How do you grip a helical surface where greasy side chains sit right beside charged ones? That was the problem posed by this site on the flagellar protein FliT from Erwinia, where leucines and methionines lie among arginines and acidic residues. The binder was an antibody Fv. Nothing here was measured: the structures were predicted, and every verdict on binding was inferred from them.

Target sequence: MGNTLMSELQRISQLHDELMVLSCESRWDEFIAALGPCADLLREAMLLDSSALNVDELAAARELITTLQDNEALMVQRMRARLDQLREEMSGLNKGKAVSNAYAAPFTASIR

Starting Fv: VH: QITLKESGPTLVKPTQTLTLTCTFSGFSLPGTIDELSWIRQPPGKALEWLASILDFFYPENNPSLKSRLTVTKDTSKNQVVLTMTNMDPVDTATYYCARRDFNLESPGEVGVWGQGTLVTVSS VL: DIQMTQSPSSLSTSVGDRVTITCRASQGIDGGLAWYQQKPGKAPKLLIYAASILQSGVASRFSGSGSGTDFTFTISSLQPEDVATYFCQQEYSTPYTFGQGTKLEIK

Predicted structure:
């Protein structure tokens, strides 16, 4: 009974590793689709009774949870970078239109 | 259109627990990710970030206050709740919630803030 | 924690003048910086995010530049309605810290 929490956390850790790969490879549709189910599993696992865990098991569970939270912070940083990239691209399209209108300017090759 | 409104007590005694609710108007569409943040501003002072909750992720709290803060989200009520324990007069501030759309395919409106609520901590 | 140092703390100038406000981070934040305007009794209003991107509906006289640790906010031609306090905020890493603000007044 005490190892149920640890087995669920280890399963969630494997799903987190997949999420980390998806975010690193910019596979955002797959990332978003997997995110909700993984979050639901983690929420349910955190409701499991830990009183049957011995001291070593409890320490291992806490360390694993900390690792999962650190991974989440990195995923969020990658998501912020993706959002900034999309917004910059949208802004660059508008600036590109303005640069085209100023085509008599000294550096017409600055649009990229 | 998304709007945010903070609600809760405006007067709290020292050592009491403050509970503030941020209610947003509108519907979350399937596949959208929202970030809601709590920020406070003491009278005449700089803004201080308290905590954020991003859909599907564990909440992040300001480390200087981490043991005092709890943030939860109730999606059935379109609410995010801040709980802050052991209030002190130095915690007197206007408390704001703010929302950021995290749509990774077509990002929408950035930085929507509520009007804020002044919370006074006094005997 | 990343400290955000804003200067000047206050500024008084004339309508039509160019206004420059700077913000320096204690360590690199790439382009993760926002600029806010706050009028008395009101919530902050986002003007610029990602250091240089103008928020929708914000007047084109507002602009931002910089990356790394040094950032600049500019009002190209000050208008009477621009009287406010201006803040920078880094959104690079938690805790998301704010500058202390620059109070802008018109002579």
């Amino acid at each position: 009974m005490g190892n149920t929490l640890m087995s669920e956390l280890q399963r969630i850790s494997q799903l987190h590793d997949e999420l980390m790969v998806l975010s690193c490879e910019s596979r955002w549709d797959e990332f978003i689709a997997a995110l909700g189910p993984c979050a639901d599993l983690l929420r349910e696992a955190m409701l499991l009774d830990s009183s049957a865990l011995n001291v070593d098991e409890l320490a291992a569970a806490r360390e694993l949870i900390t690792t999962l939270q650190d991974n989440e912070a990195l995923m969020v940083q990658r998501m912020r970078a993706r959002l900034d990239q999309l917004r910059e691209e949208m802004s660059g399209l508008n600036k590109g239109k303005a640069v085209s209108n100023a085509y008599a300017a000294p550096f017409t090759a600055s649009i990229r | 259109q998304i709007t945010l409104k903070e609600s809760g007590p405006t007067l709290v005694k020292p050592t009491q627990t403050l509970t503030l609710t941020c209610t947003f108007s509108g519907f979350s569409l399937p596949g959208t990710i929202d970030e809601l943040s709590w920020i406070r501003q003491p009278p005449g002072k700089a803004l201080e970030w308290l905590a954020s909750i991003l859909d599907f992720f564990y909440p992040e709290n300001n480390p200087s206050l981490k043991s005092r803060l709890t943030v939860t989200k109730d999606t059935s009520k379109n609410q995010v709740v801040l709980t802050m324990t052991n209030m002190d007069p130095v915690d007197t501030a206007t408390y704001y919630c703010a929302r950021r759309d995290f749509n990774l395919e077509s990002p929408g409106e950035v930085g929507v803030w509520g009007q804020g609520t002044l919370v006074t901590v006094s005997s | 924690d990343i400290q955000m140092t804003q200067s000047p703390s206050s500024l008084s100038t004339s309508v039509g003048d160019r206004v420059t406000i700077t913000c320096r981070a204690s360590q690199g934040i790439d382009g993760g910086l926002a600029w806010y305007q706050q009028k008395p009794g009101k919530a902050p209003k986002l003007l610029i995010y990602a250091a240089s991107i103008l928020q929708s509906g914000v007047a084109s006289r507002f602009s931002g530049s910089g990356s790394g640790t040094d950032f600049t906010f500019t009002i190209s031609s000050l208008q009477p309605e621009d009287v406010a306090t201006y803040f920078c905020q880094q959104e690079y890493s938690t805790p998301y810290t704010f500058g202390q603000g620059t109070k802008l007044e018109i002579k």

Numbering runs sequentially along each chain and follows no antibody scheme. Each trial was compared with the parent sequence, meaning the best design up to that point.

## Trial 1: heavy-chain 57

Heavy-chain p.Phe57Asp replaced a CDR-H2 ring that lay against target Leu35, Glu72, Met75, Val76 and Met79. The swap was disfavored by the calculation and dropped. No reliable pose emerged, so there were no new contacts to read. A short carboxylate was probably a poor substitute in this mostly nonpolar patch, whose one charged member was also negative.

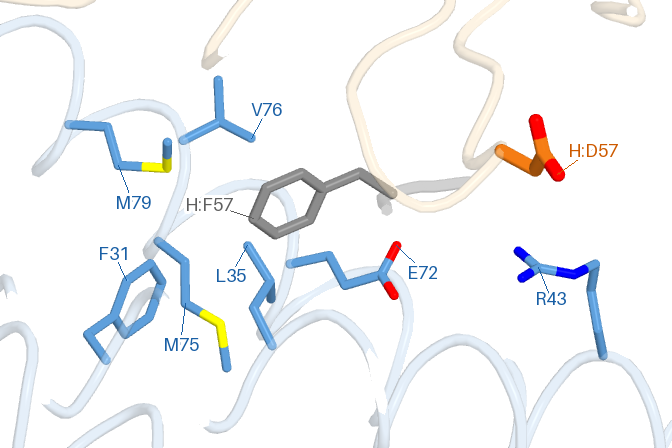
Heavy-chain p.Phe57Asp overlaid on the parent pose near target Leu35, Glu72, Met75 and Met79, with the old side chain gray, the new one orange and target residues blue. The close-ups each come from a single predicted structure, whose polar contacts are dashed; the text follows the consensus of the predictions, so the two can differ.

## Trial 2: heavy-chain 56 and 105

Before heavy-chain p.Phe56Tyr/p.Glu105Leu, the phenylalanine rested on target Leu35, Gly36 and Ala39, and the glutamate sat near target Asp29. The pair came out ahead in the prediction and became the parent sequence. The tyrosine kept the same neighbors, the new leucine met target Ile32, and heavy-chain Leu104 reached target Phe31. Trading charge repulsion for a nonpolar contact was the likeliest explanation, although neither swap was tested alone.

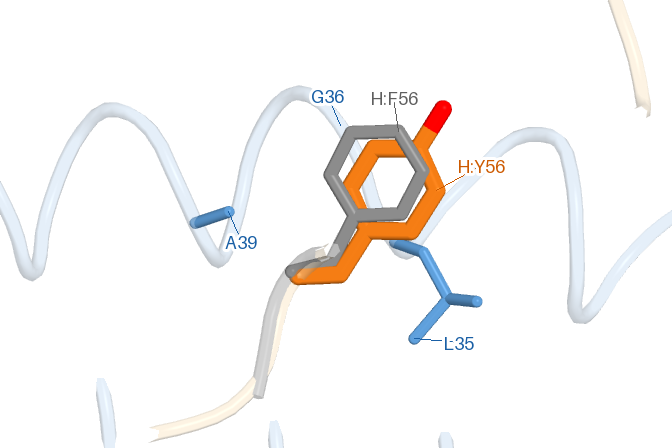
Heavy-chain p.Phe56Tyr beside target Leu35, Gly36 and Ala39.

## Trial 3: heavy-chain 110, light-chain 92

Heavy-chain p.Val110His/light-chain p.Tyr92Arg changed a valine touching target Arg87 and a tyrosine grazing target Gln77 and Arg80. The variant ranked lower and was set aside. In a shifted pose, the histidine hydrogen-bonded to target Arg87, while the arginine met target Ala81 and formed a salt bridge with Asp84. These attractive-looking contacts did not explain the loss.

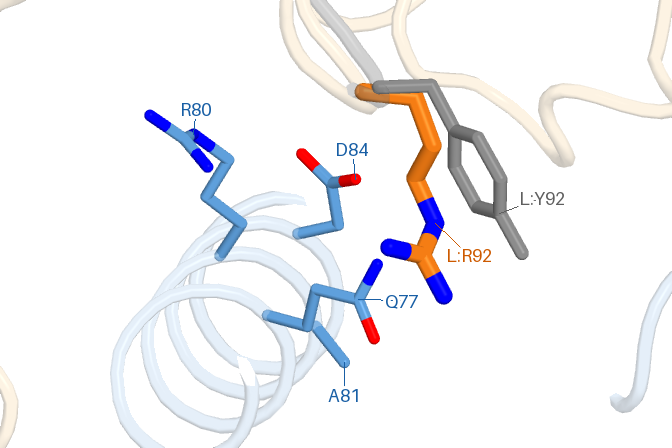
Light-chain p.Tyr92Arg near target Gln77, Arg80, Ala81 and Asp84, with the old binder overlaid on the new pose.

## Trial 4: light-chain 53

Light-chain p.Ile53Tyr enlarged a CDR-L2 residue that leaned on target Arg87 and Glu88. It was predicted to be harmful, so isoleucine stayed. The tyrosine met target Met90 as the binder moved. Heavy-chain Leu54 gained target Met79, but heavy-chain Phe102 lost target Met79 and Arg80, and heavy-chain Leu104 lost target Phe31. Accommodating the ring may have loosened CDR-H3.

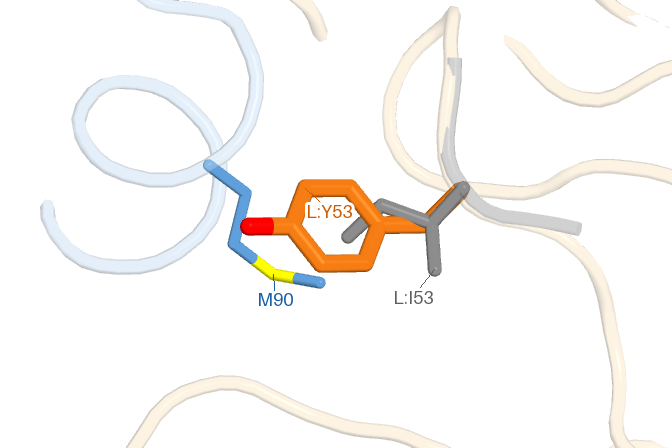
Light-chain p.Ile53Tyr beside target Met90, with the old binder overlaid on the new pose.

## Trial 5: heavy-chain 56, 57 and 102

Heavy-chain p.Tyr56Phe/p.Phe57Asp/p.Phe102Leu altered three aromatics. The first touched target Leu35, Gly36 and Ala39, the second the patch around target Met75, and the third target Met79, Arg80 and Leu83. This combination came out far behind in the prediction and was discarded. It could not be placed with confidence. The aspartate had caused that problem alone, making it a suspect, but the other swaps' shares were unresolved.

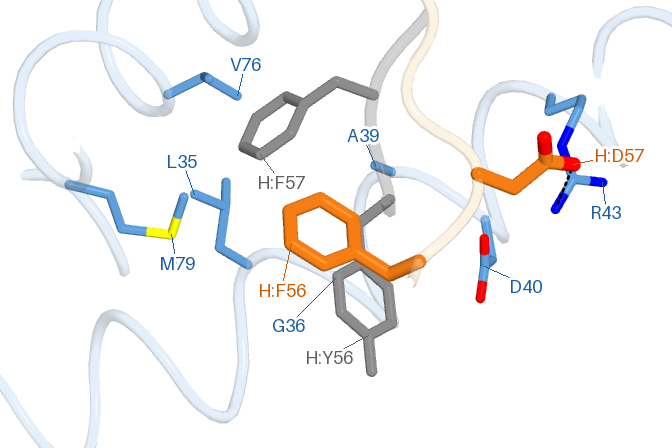
Heavy-chain p.Tyr56Phe/p.Phe57Asp with target Leu35, Ala39, Arg43, Val76 and Met79.

## Trial 6: heavy-chain 56 and 105, light-chain 30

Next came heavy-chain p.Tyr56Phe/p.Leu105Ile/light-chain p.Asp30Lys. The tyrosine lay on target Leu35, Gly36 and Ala39, the leucine on target Ile32, and the aspartate had no consistent partner. The calculation favored the set, and all three swaps were carried forward.

The pose adjusted, placing the phenylalanine against target Leu35, Cys38, Ala39 and Leu42. The isoleucine touched target Trp28, Asp29 and Ile32, with a backbone hydrogen bond to Arg82, and the lysine reached target Glu88. Snugger nonpolar packing and better charge matching may both have contributed, but no single swap could be credited.

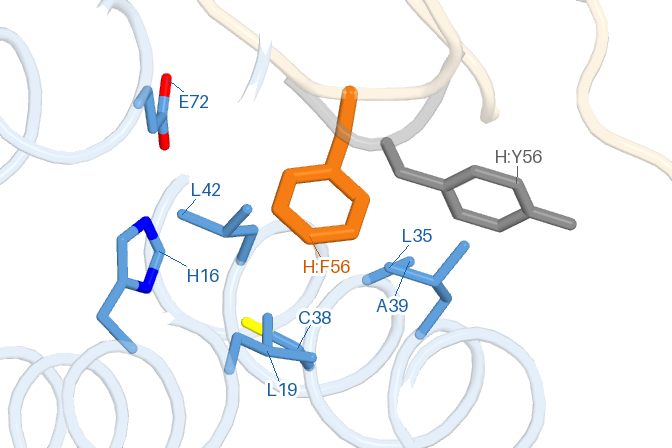
Heavy-chain p.Tyr56Phe among target Leu35, Cys38, Ala39 and Leu42.

## Trial 7: heavy-chain 33 and 55

Heavy-chain p.Ile33Leu/p.Asp55Gly changed two residues with only glancing contacts, the isoleucine with target Ile32 and Leu35 and the aspartate with Leu35. The variant ranked far lower and was not kept. The leucine skimmed target Leu35 and Met79, and the glycine made no lasting contact. As the pose moved, heavy-chain Phe56 lost target Leu42 and heavy-chain Ile105 lost target Ile32. Altered branching or glycine's flexibility may have unsettled the loops.

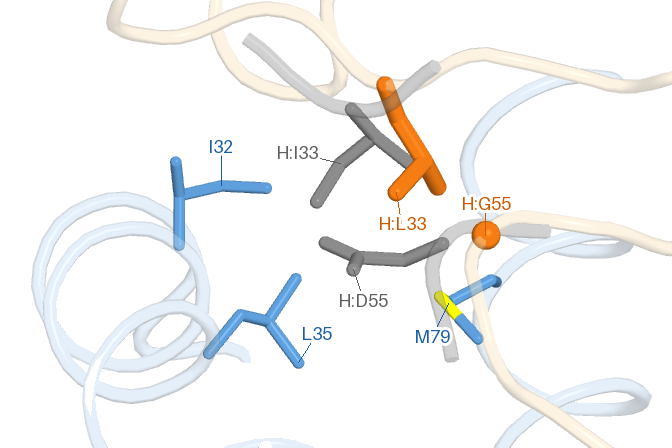
Heavy-chain p.Ile33Leu/p.Asp55Gly near target Ile32, Leu35 and Met79.

## Trial 8: heavy-chain 57 and 102

Heavy-chain p.Phe57Asp/p.Phe102Leu removed one ring that now touched target Phe31, Leu35, Glu72, Met75, Val76 and Met79, and another resting on target Leu83. The calculation strongly disfavored the pair, leaving the parent sequence in place. Again there was no trustworthy pose. Putting charge into the nonpolar patch probably contributed, while the leucine's own effect remained unknown.

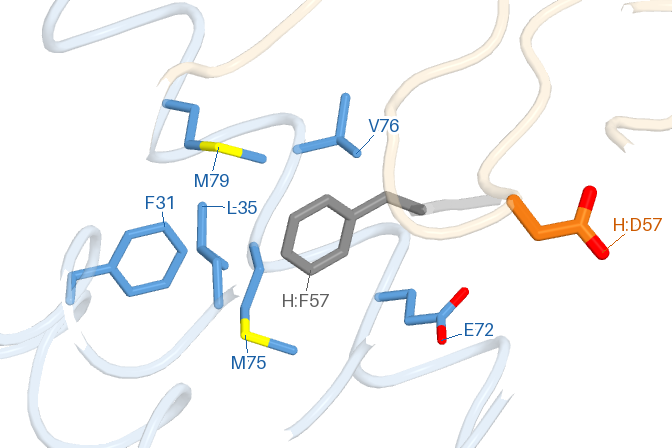
Heavy-chain p.Phe57Asp overlaid on the parent pose among target Phe31, Leu35, Glu72, Met75, Val76 and Met79.

## Trial 9: light-chain 52

Light-chain p.Ser52Asn replaced a serine hydrogen-bonded to target Asn94. It was predicted to be harmless but no improvement, and serine was retained. The asparagine hydrogen-bonded to both target Ser91 and Asn94. Meanwhile, light-chain Glu91 lost a backbone hydrogen bond to target Arg87, and light-chain Tyr92 left target Asp84. Gains and losses plausibly canceled.

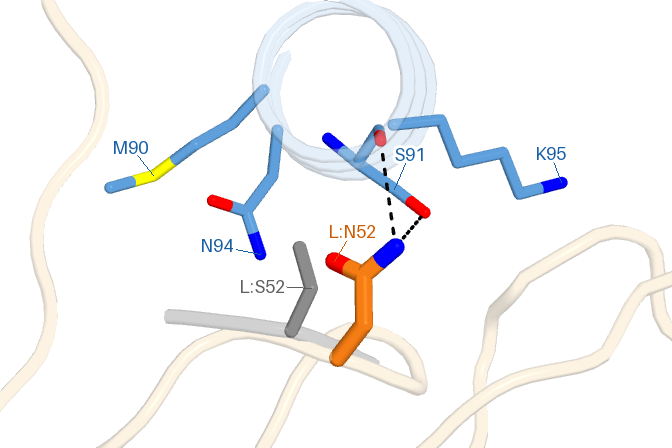
Light-chain p.Ser52Asn beside target Met90, Ser91, Asn94 and Lys95.

## Trial 10: heavy-chain 55

Heavy-chain p.Asp55Leu exchanged the CDR-H2 aspartate that brushed target Leu35 for a nonpolar side chain of similar shape. It ranked higher and became the parent sequence. The leucine settled against target Phe31, Glu72, Met75, Val76 and Met79, largely the patch that heavy-chain Phe57 had occupied. That ring moved over to target Leu42, Ile65, Leu68 and Gln69, and heavy-chain Phe56 gained a backbone hydrogen bond to target Glu72. Replacing the charge apparently let the loop cover more nonpolar surface.

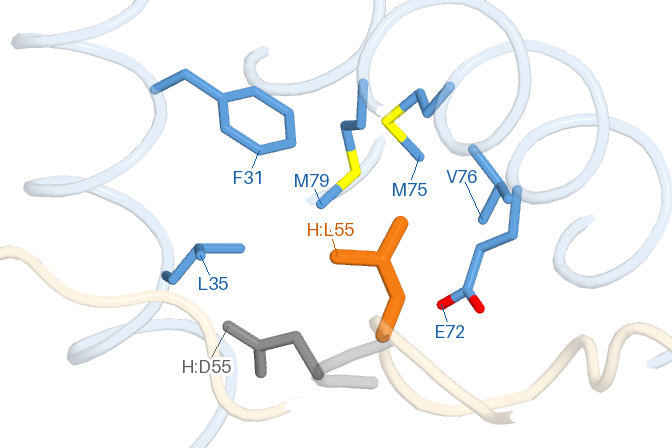
Heavy-chain p.Asp55Leu among target Phe31, Glu72, Met75, Val76 and Met79, with the old binder overlaid on the new pose.

## Trial 11: heavy-chain 29, 55 and 107

Heavy-chain p.Leu29Ile/p.Leu55Tyr/p.Pro107Asn changed, respectively, a leucine with no regular target contact, the leucine in the target's Met75 patch, and a proline on target Met90. The prediction put this variant far behind, and it was dropped. The isoleucine still had no partner and the asparagine kept target Met90, but the tyrosine touched only target Leu35 in a shifted pose. It may have been too bulky or polar for leucine's place, though losing proline's rigidity could also have mattered.

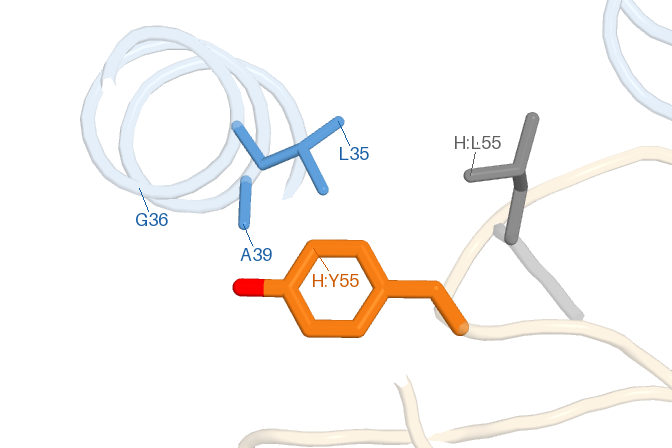
Heavy-chain p.Leu55Tyr near target Leu35, Gly36 and Ala39, with the old binder overlaid on the new pose.

## Trial 12: heavy-chain 103

Heavy-chain p.Asn103Asp put a charge on a CDR-H3 residue that just reached target Ile32 and Leu86. It ranked about level with the parent sequence and was not adopted. The aspartate made the same faint contacts, so it probably stayed exposed enough for water to accommodate the charge.

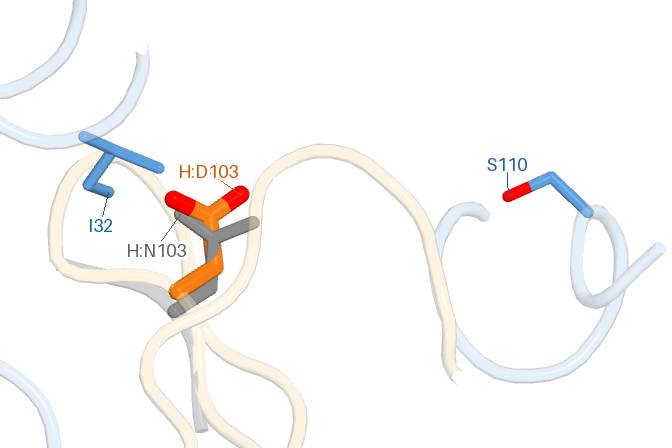
Heavy-chain p.Asn103Asp with target Ile32 and Ser110.

## Trial 13: heavy-chain 52 and 108, light-chain 31

Heavy-chain p.Ser52Ala/p.Gly108Ala/light-chain p.Gly31Ala involved three marginal contacts: the first with target Arg80, the second with Met90, and the third with Arg87, Glu88 and Ser91. The calculation was essentially indifferent, and the parent sequence stood. Heavy-chain Ala52 still grazed target Arg80, heavy-chain Ala108 had no stable partner, and light-chain Ala31 made a backbone hydrogen bond to target Glu88. Such small side chains seemed to disturb little.

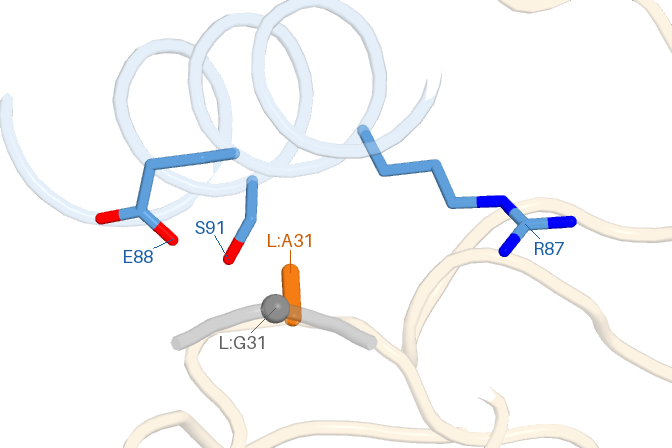
Light-chain p.Gly31Ala beside target Arg87, Glu88 and Ser91.

## Trial 14: heavy-chain 31 and 52

Heavy-chain p.Gly31Leu/p.Ser52Arg replaced residues in light contact with target Ile32 and Arg80, respectively. The pair was predicted to be very harmful and was rejected. Neither new side chain held on to the target. The binder shifted, separating heavy-chain Leu54 from target Arg80 and heavy-chain Leu55 from target Phe31. Added bulk, or positive charge near target Arg80, may have displaced CDR-H2.

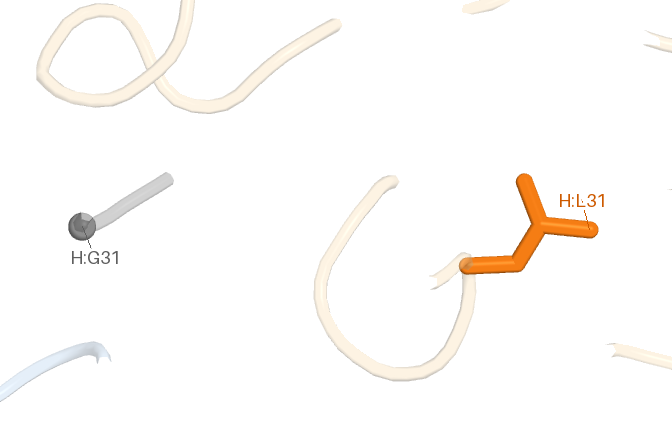
Heavy-chain p.Gly31Leu with the old binder overlaid on the new pose and no target residue near enough to draw.

## Trial 15: heavy-chain 57 and 105

Heavy-chain p.Phe57Tyr/p.Ile105Thr introduced two hydroxyls. The phenylalanine lay against target Leu42, Ile65, Leu68, Gln69 and Glu72, and the isoleucine against target Trp28 and Asp29. The variant ranked lower, and neither swap was kept. The tyrosine lost target Ile65 and a backbone hydrogen bond to Gln69. The threonine hydrogen-bonded to target Asp29 but gave up the backbone bond to Arg82. One or both sites probably preferred a nonpolar group.

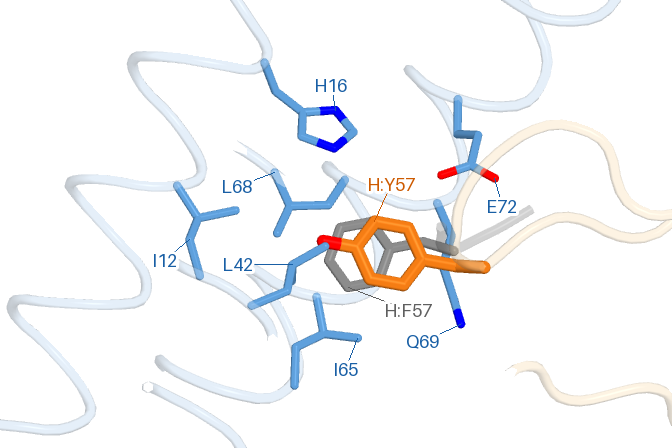
Heavy-chain p.Phe57Tyr among target Leu42, Ile65, Leu68, Gln69 and Glu72.

## Trial 16: heavy-chain 54

Heavy-chain p.Leu54Arg replaced a leucine nestled against target Val76, Met79 and Arg80. It was strongly disfavored by the calculation and discarded. The Fv took a different pose, with the arginine touching target Ala39, forming a salt bridge with Asp40 and lying near the like-charged Arg43. The original site, nonpolar and bordered by an arginine, probably could not accept another positive charge.

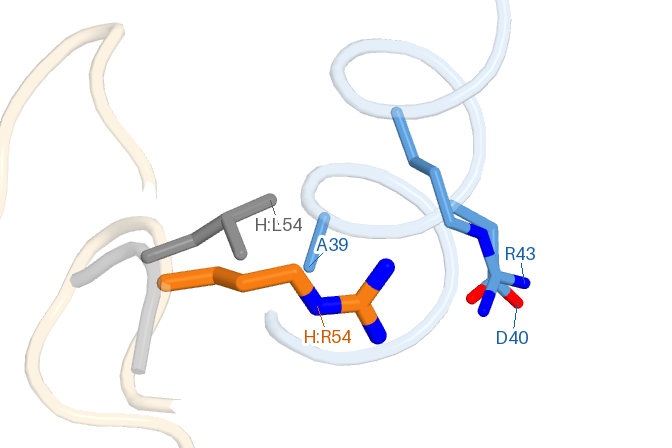
Heavy-chain p.Leu54Arg near target Ala39, Asp40 and Arg43, with the old binder overlaid on the new pose.

## What the predictions favored

The best design came from trial 10 and ranked far above the start, with a confidently predicted interface. Its net changes were heavy-chain p.Asp55Leu/p.Glu105Ile/light-chain p.Asp30Lys.

Final Fv: VH: QITLKESGPTLVKPTQTLTLTCTFSGFSLPGTIDELSWIRQPPGKALEWLASILLFFYPENNPSLKSRLTVTKDTSKNQVVLTMTNMDPVDTATYYCARRDFNLISPGEVGVWGQGTLVTVSS VL: DIQMTQSPSSLSTSVGDRVTITCRASQGIKGGLAWYQQKPGKAPKLLIYAASILQSGVASRFSGSGSGTDFTFTISSLQPEDVATYFCQQEYSTPYTFGQGTKLEIK

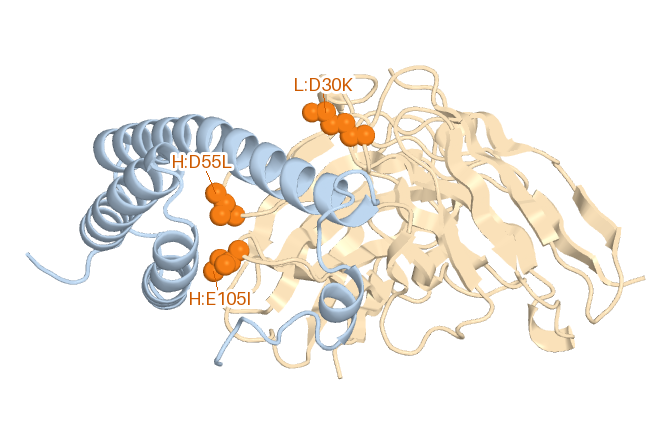
The final complex, with the target pale blue, the binder pale orange and side chains differing from the start as orange spheres.

The predictions favored a hydrophobic CDR-H2. Leucines at heavy-chain 54 and 55 covered the region around target Val76 and Met79, while phenylalanines at 56 and 57 extended toward target Leu35, Leu42 and Leu68. In CDR-H3, nonpolar heavy-chain Phe102, Leu104 and Ile105 covered target Leu83, Met79 and Trp28. The modelled salt bridges joined heavy-chain Glu35 and Glu60 to target Arg80, and heavy-chain Glu109 and light-chain Glu91 to target Arg87, though no trial varied them. Light-chain Lys30 sat beside target Glu88.

The clearest things to avoid were arginine at heavy-chain 54, aspartate at heavy-chain 55 or 57, and tyrosine at light-chain 53. Combined swaps also cautioned against bulk at heavy-chain 31 and 52, glycine or tyrosine at 55, and polar groups at 57 and 105. Extra hydrogen bonds and salt bridges did not by themselves lift a design. The predictions favored fitting nonpolar side chains to the nonpolar surface and leaving charges to its edges.